# Binding an HTH Homing Endonuclease: A Minibinder, Mutation by Mutation

## The surface in view

The surface this binder covers is a patch of helix rich in aromatic rings, with lysines around it and a short loop at either side. The target is an HTH homing endonuclease, from a family of enzymes that cut DNA at specific sites. The binder is a small helical protein of 86 residues. Every structure and every verdict here is computed, and none is a laboratory measurement.

Target sequence: MSKDKNKLVKRKAYYSWKNMCYRCYNKEHQRYKSYGSVGVYVSDRWLDFNNYLNDLPKIEGWDIDLYLQGTIFLDKDSKVVGNKEYSLDKCKFITISENNKYKPNQQKLTVGILPSGEKHEFYNQSEFAREHNLRQGSISECLNGKLKTHRKWKFYIK

Starting binder sequence: MSNIEKLKELRKKGKELLEEKKSPEETIKELKKLIEEALEVAKPYPEFKKDLEEIKNQDLDKNHIILVIMVINALLYVEKPIEEAQ

Folding the sequences together gives this model.
């Protein structure tokens, strides 16, 4: 039973570790411009996968079942302001709800307005577009002034 | 030489290459050599082999030394007779 969970943790941890390292050091990674290019890096200790794996249970917020369910994830931003280092001391596990609920630092609150005056607030353009049968790219164009309306909606950053 | 001993040697070479003050051309030449040696050990491991091939095909720089060291450390983990939970 615990042997099966340990195998699953190792497998999940390997891919999360590789993704973390690649977004810090691989210029062709989709997230490199948000991570490696702005100075985010991995501690020397965590460049060794065995060290990373053995450290996981020591990280604040670790729960093996929540980790395997995908309801917590490693966060470098909430424990130390301005932190650039992935390391045992500077990271913690947080829930997606916890991250979205308190401080979505990378997202700005957007308001969509219908001709009736009805207002809808949202953070995620792609999600809002799906819910309302809109095009995310057109929402972005409304926000940057290239488009006045999209399917009668108007948008602004709050 | 065992795979573990070879991987430890390759890791040492990678760390030395990261710290050395060689020309960019000489550094890239040694990095390509390091990747080819790691590929030989990665043959039984399709995912690691794929990772090294993807790195090899990029416009190489010093960050790629770090990426190759990471793959070597992952290979060392799977080659050692150590429990997965440790």
């Amino acid at each position: 039973m615990s042997k099966d969970k340990n195998k699953l943790v190792k497998r999940k941890a390997y891919y999360s570790w590789k993704n973390m390292c690649y977004r810090c050091y691989n210029k062709e990674h989709q997230r490199y411009k948000s991570y490696g290019s702005v100075g985010v890096y991995v501690s020397d200790r965590w460049l060794d996968f065995n060290n990373y794996l053995n450290d996981l249970p020591k990280i604040e917020g670790w729960d093996i079942d929540l980790y395997l369910q995908g309801t917590i994830f490693l966060d470098k931003d909430s424990k130390v302001v301005g932190n650039k280092e992935y390391s045992l001391d500077k990271c913690k596990f947080i829930t997606i709800s916890e991250n979205n609920k308190y401080k979505p630092n990378q997202q700005k609150l957007t308001v969509g307005i219908l001709p009736s005056g009805e207002k809808h607030e949202f953070y995620n353009q792609s999600e809002f577009a799906r819910e309302h049968n809109l095009r995310q790219g057109s929402i972005s164009e409304c926000l940057n002034g290239k488009l006045k309306t999209h399917r009668k909606w108007k948008f602004y950053i709050k | 030489m065992s795979n573990i001993e070879k991987l430890k040697e390759l890791r040492k070479k990678g760390k030395e290459l990261l710290e050395e003050k060689k020309s960019p051309e000489e550094t890239i030449k040694e990095l390509k050599k390091l990747i080819e040696e790691a590929l030989e050990v990665a043959k039984p491991y399709p995912e690691f082999k794929k990772d090294l091939e993807e790195i090899k095909n990029q416009d190489l720089d010093k960050n790629h030394i770090i990426l190759v060291i990471m793959v070597i450390n992952a290979l060392l983990y799977v080659e050692k007779p150590i429990e997965e939970a440790q």

On the target, Y14, W17, K18, C21, Y22 and Y25 form the helical heart of the site. The loop residues N26, K27 and E28 lie at one side, and L47, D48, F49, N50 and L53 make up another part.

The binder meets this surface mostly with helices 3 and 4. In the starting model, its E47 and D51 form salt bridges with target K18, and its D61 does the same with K27. Its I66, L67 and M70 supply greasy contacts to the aromatic patch. The starting design is our first baseline; a mutation is carried forward only when its design outranks the baseline.

## N73T

We begin on binder helix 4. N73 uses its side chain to hydrogen-bond to the backbone of target L47. The mutation is N73T.

The design is predicted to be harmful, so the baseline stays. The model gives no trustworthy placement for T73. Threonine is also polar, but its side chain is shaped differently and lacks the amide, which may cost the bond to L47.

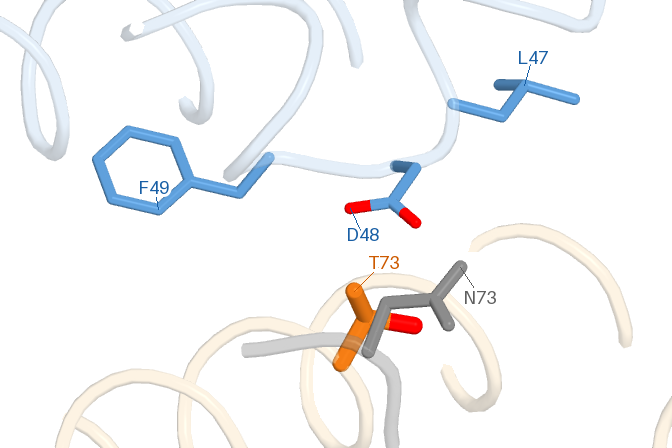
Close-up of N73T with target residues L47, D48 and F49; the old side chain is gray, the new one orange and the target blue. Throughout, dashed lines are the polar contacts of just the one model drawn; the text counts only contacts that most of the models share.

## E47K with D61S

Two acidic binder residues change together. E47 pairs with target K18, and D61, in a loop, pairs with K27. They become lysine and serine.

This design is far inferior by the score and is dropped. Neither new residue has a reliable modelled position. Charge is the likely trouble: K47 would put a positive charge near K18, and S61 has none to offer K27. The two effects can't be separated.

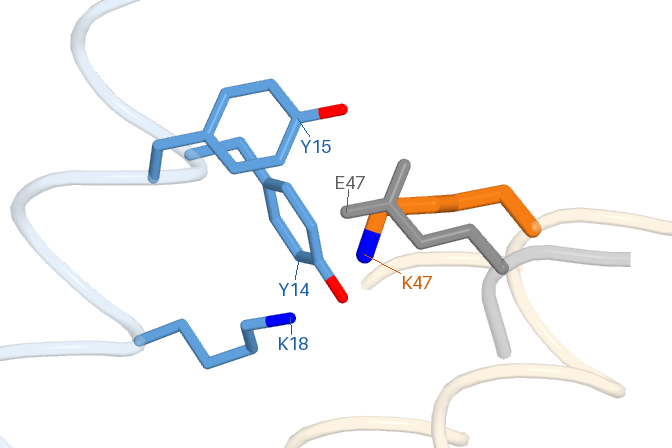
Close-up of E47K, laid onto the earlier design's pose, with target residues Y14, Y15 and K18.

## N63V with E84D

N63, at the start of helix 4, rests against target Y25. E84, near the binder's end, has no lasting contact. The mutations are N63V and E84D.

The pair is expected to be a weaker binder, and the baseline holds. V63 still rests against Y25, while D84 only grazes N50. The contacts don't explain the loss.

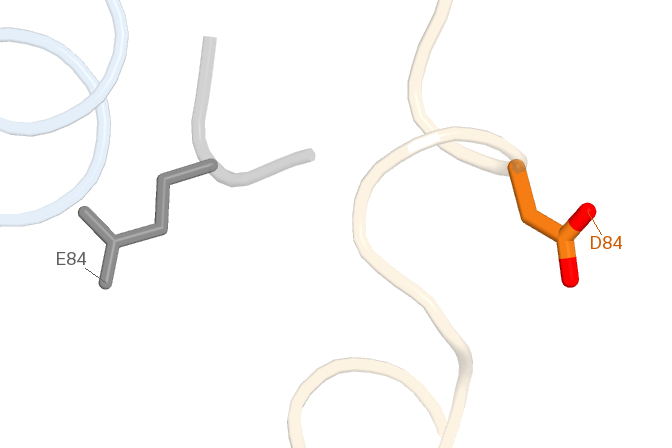
Close-up of E84D, with the old binder laid onto the new pose; no target residue is close enough to be drawn.

## A85V

A85 is in the binder's tail and has no lasting contact with the target. Here it becomes valine, on its own.

The design is superior by the score, and A85V joins the baseline. Yet V85 doesn't touch the target either. The one recorded gain is elsewhere, where binder A74 now sits against W17. Why a tail residue should bring this about is not something the contacts tell us.

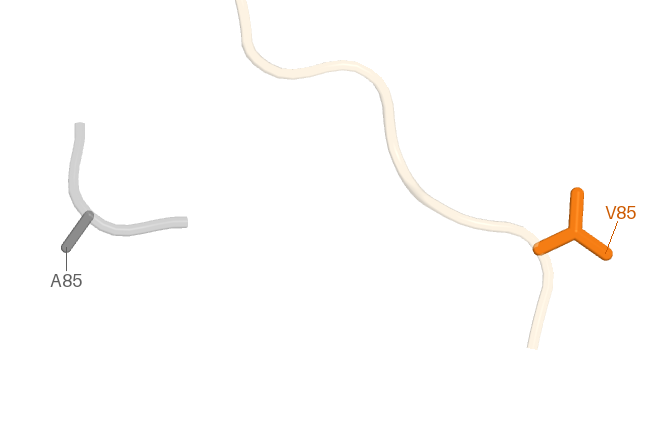
Close-up of A85V, with the old binder laid onto the new pose; no target residue is close enough to be drawn.

## D51N with K80W

D51, on helix 3, forms a salt bridge with target K18. K80 has no lasting contact. The mutations are D51N and K80W.

The outcome is predicted to be harmful, and the baseline is unchanged. N51 keeps a hydrogen bond to K18 but has no charge to pair with it, which may weaken the attraction. W80 finds no partner on the target, and E47 loses a hydrogen bond to Y15.

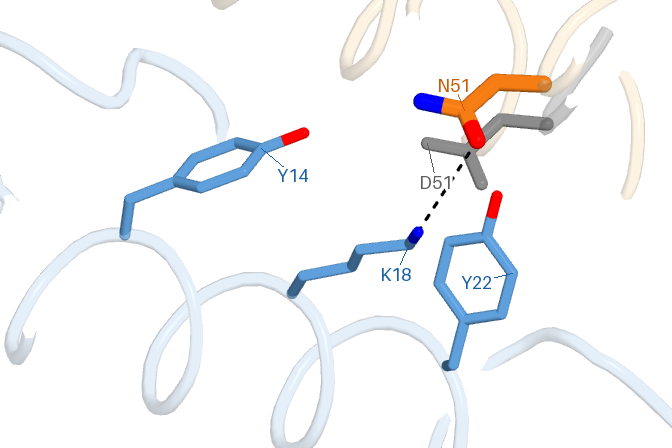
Close-up of D51N with target residues Y14, K18 and Y22.

## I55Y with I82L

I55, on helix 3, makes only slight contact with target Y22, and I82 makes none that lasts. They become tyrosine and leucine.

By the score, this design is inferior, and it is set aside. Y55 does gain a hydrogen bond to Y22, as does D51. But E47 loses its bond to Y15, and Q58 no longer lies against E28. New bonds in one place may not repay losses in another, though that is only a guess.

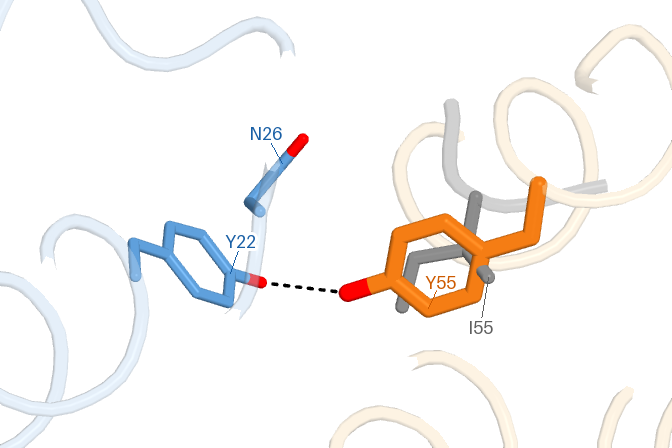
Close-up of I55Y with target residues Y22 and N26.

## E47S

Now position 47 changes alone. In the baseline, E47 has a salt bridge with K18 and also touches and hydrogen-bonds to Y15. The mutation is E47S.

It is predicted to destabilize the complex, so glutamate stays. S47 has no lasting contact with the target. Serine is short and uncharged, so it probably can't replace what glutamate offers the lysine.

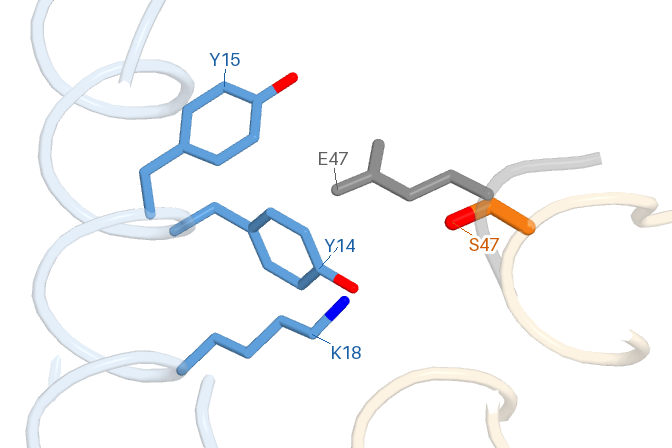
Close-up of E47S with target residues Y14, Y15 and K18.

## D51H with M70L

D51 still pairs with K18. M70, in the middle of helix 4, lies against W17, C21 and L47. The mutations are D51H and M70L.

The design is expected to be a much weaker binder and goes no further. Neither new side chain is placed with confidence. Losing the negative charge beside K18 may contribute, but the share due to M70L is unknown.

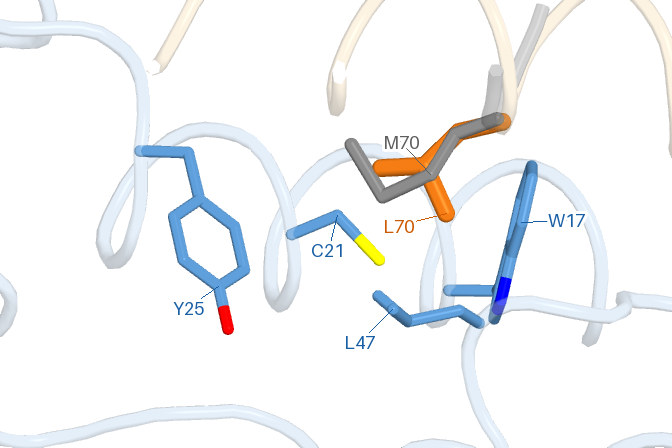
Close-up of M70L with target residues W17, C21, Y25 and L47.

## R11N with Q58E

R11, on helix 1, grazes target D48, and Q58 lies against E28. They become asparagine and glutamate.

This one is predicted to be severely harmful, and the baseline stands. N11 has no lasting contact, and E58 only brushes E28. Two negative charges facing each other at E58 and E28 are a plausible cause. The loss of N73's contacts with L47 and D48 may matter too.

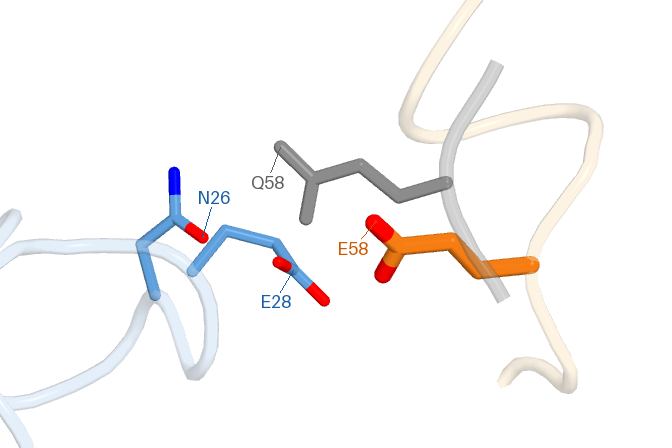
Close-up of Q58E with target residues N26 and E28.

## D61E with V78G

D61 has its salt bridge with K27, while V78, on helix 4, has no lasting target contact. The mutations are D61E and V78G.

The complex is predicted to be strongly destabilized, and both changes are discarded. Neither residue is confidently placed. Glutamate has the same charge as aspartate, so charge alone doesn't account for the result, and the pair leaves the blame undivided.

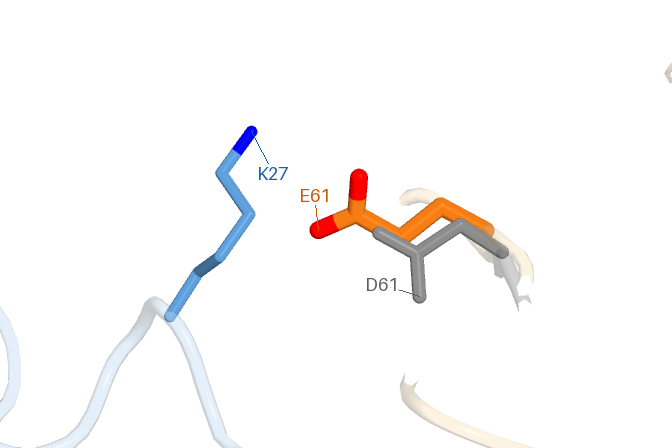
Close-up of D61E with target residue K27.

## E47Q with M70H

E47 holds K18 and Y15; M70 sits against W17, C21 and L47. They become glutamine and histidine.

The score puts this design far below the baseline, which remains. The model is unsure of both new residues. Q47 is close to glutamate in size but has no charge for K18, and H70 is more polar than methionine in a greasy spot. Either could be at fault.

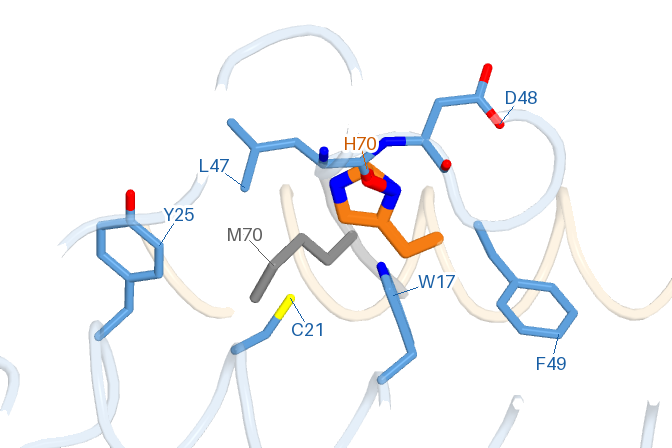
Close-up of M70H with target residues W17, C21, Y25, L47, D48 and F49.

## D51Q with N73S

D51 has its salt bridge with K18. N73 hydrogen-bonds to the backbone of L47 and touches D48. The mutations are D51Q and N73S.

This design is far superior by the score and becomes the baseline. Q51 hydrogen-bonds to both Y14 and Y22 and lies along K18, while S73 bonds to the backbone of F49. A longer, uncharged polar side chain may suit the two tyrosines at 51, but the gain belongs to the pair.

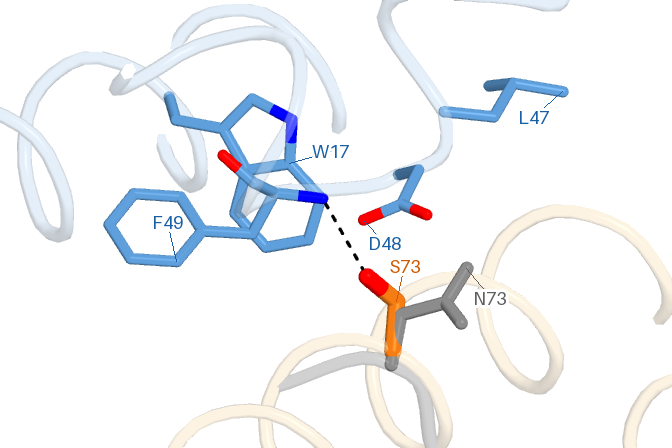
Close-up of N73S with target residues W17, L47, D48 and F49.

## F48L with L67F

F48, on helix 3, rests on target Y14. L67, on helix 4, nestles among Y22, Y25 and N26. The mutations are F48L and L67F.

The exchange is predicted to be very harmful, and the baseline keeps its original pair. F67 still meets all three of its neighbors, but L48 makes only slight contacts. Q51 also loses Y14, Y22 and K18, gaining N26 instead. The loss of an aromatic ring at 48 may be part of the reason.

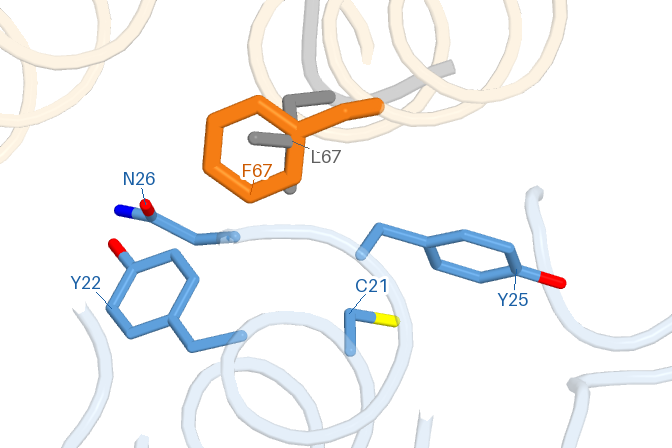
Close-up of L67F with target residues C21, Y22, Y25 and N26.

## E47Q with M70L

E47 bonds to Y15 and K18, and M70 covers W17 and C21. They become glutamine and leucine.

The design is expected to be a far weaker binder and is not kept. L70 actually holds W17 and C21 and adds Y22 and L47. Q47, however, has no lasting contact, so the lost charge at 47 is the likelier suspect.

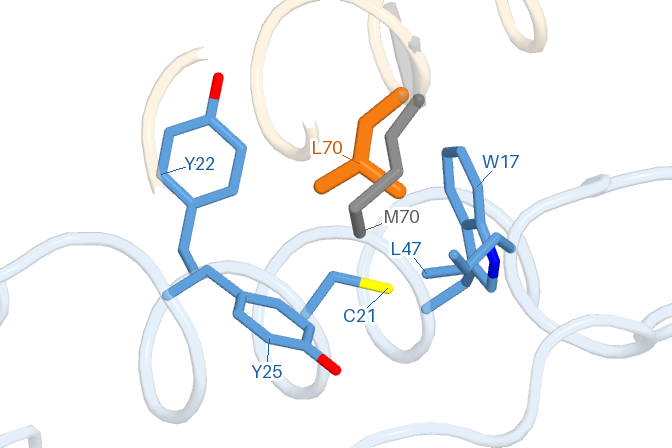
Close-up of M70L with target residues W17, C21, Y22, Y25 and L47.

## S73N with Y77F

S73 bonds to the backbone of F49, and Y77, further along helix 4, lies against F49 and L53. The mutations are S73N, which restores the starting residue, and Y77F.

Together they are predicted to be helpful, and both enter the baseline. N73 again bonds to the backbone of L47 and touches D48; F77 covers F49, N50 and L53. R11 gives up a salt bridge with D48. Phenylalanine, lacking tyrosine's hydroxyl, may suit greasy F49 and L53 better, but the two changes share the credit.

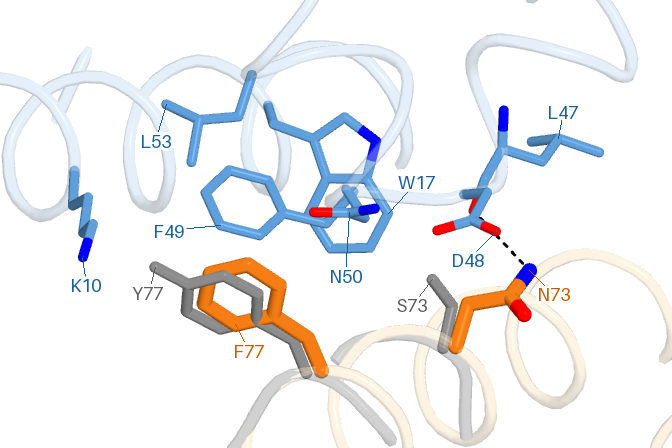
Close-up of Y77F and S73N with target residues K10, W17, L47, D48, F49, N50 and L53.

## Q51V

Q51 hydrogen-bonds to Y14 and Y22 and lies along K18. It alone becomes valine.

The mutation is predicted to be very harmful, so glutamine stays. V51 touches only Y22. Its side chain can't form hydrogen bonds, which probably explains much of the loss.

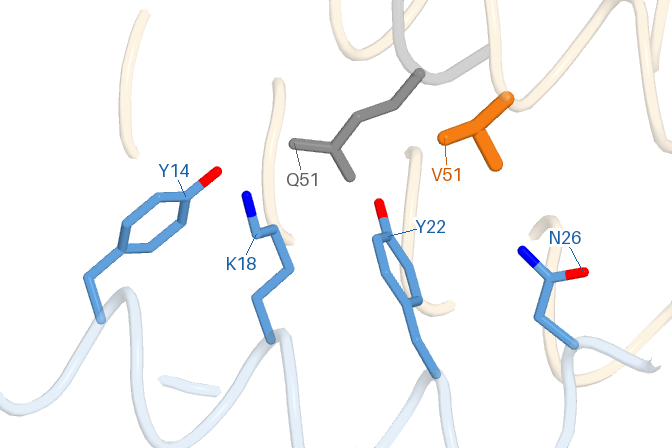
Close-up of Q51V with target residues Y14, K18, Y22 and N26.

## I66W with M70W

I66 rests against Y25 and L47, and M70 against W17, C21 and Y22. Both become tryptophan.

The design is far inferior by the score, and the baseline survives. Neither tryptophan has a dependable position. Two such bulky side chains may simply be too large for the space.

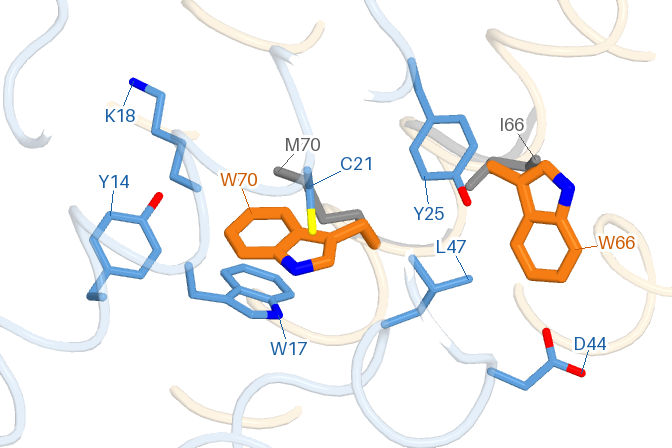
Close-up of M70W and I66W, laid onto the earlier design's pose, with target residues Y14, W17, K18, C21, Y25, D44 and L47.

## The design that remains

The best design overall is the baseline set by S73N with Y77F. It differs from the start by D51Q, Y77F and A85V, and is predicted to be a far stronger binder. Its modelled interface is confident.

Final binder sequence: MSNIEKLKELRKKGKELLEEKKSPEETIKELKKLIEEALEVAKPYPEFKKQLEEIKNQDLDKNHIILVIMVINALLFVEKPIEEVQ

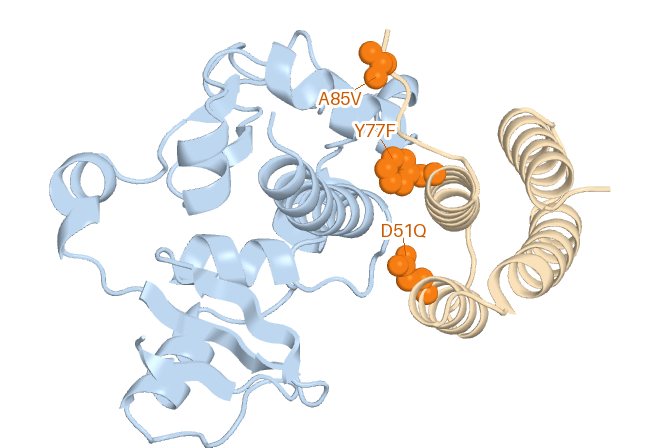
The whole final complex, with the target pale blue, the binder pale orange and the side chains that differ from the start as orange spheres.

## What this target wants from a binder

The predictions favor a negative charge at binder position 47, facing K18. Serine alone is worse there, and lysine and glutamine fail in pairs. Aspartate at 61, facing K27, is also worth keeping, though both of its replacements were tested alongside other changes.

At 51, they favor glutamine, which reaches Y14, Y22 and K18. Valine alone does badly; asparagine and histidine fell short only in pairs.

Along helix 4, the greasy residues I66, L67 and M70 serve the aromatic patch. No replacement for them wins, but none was tried alone. Position 73 wants a polar side chain that can bond to the target's backbone: asparagine is the final choice, serine appeared in a winning pair, and threonine alone is worse. An aromatic ring suits 77, beside F49 and L53, and probably 48, beside Y14.

What to avoid is a positive charge near K18, a negative one near E28, and oversized side chains packed in at 66 and 70 together. The benefit of A85V is a reminder that a residue can matter in the predictions without touching the target, for reasons the contacts don't show.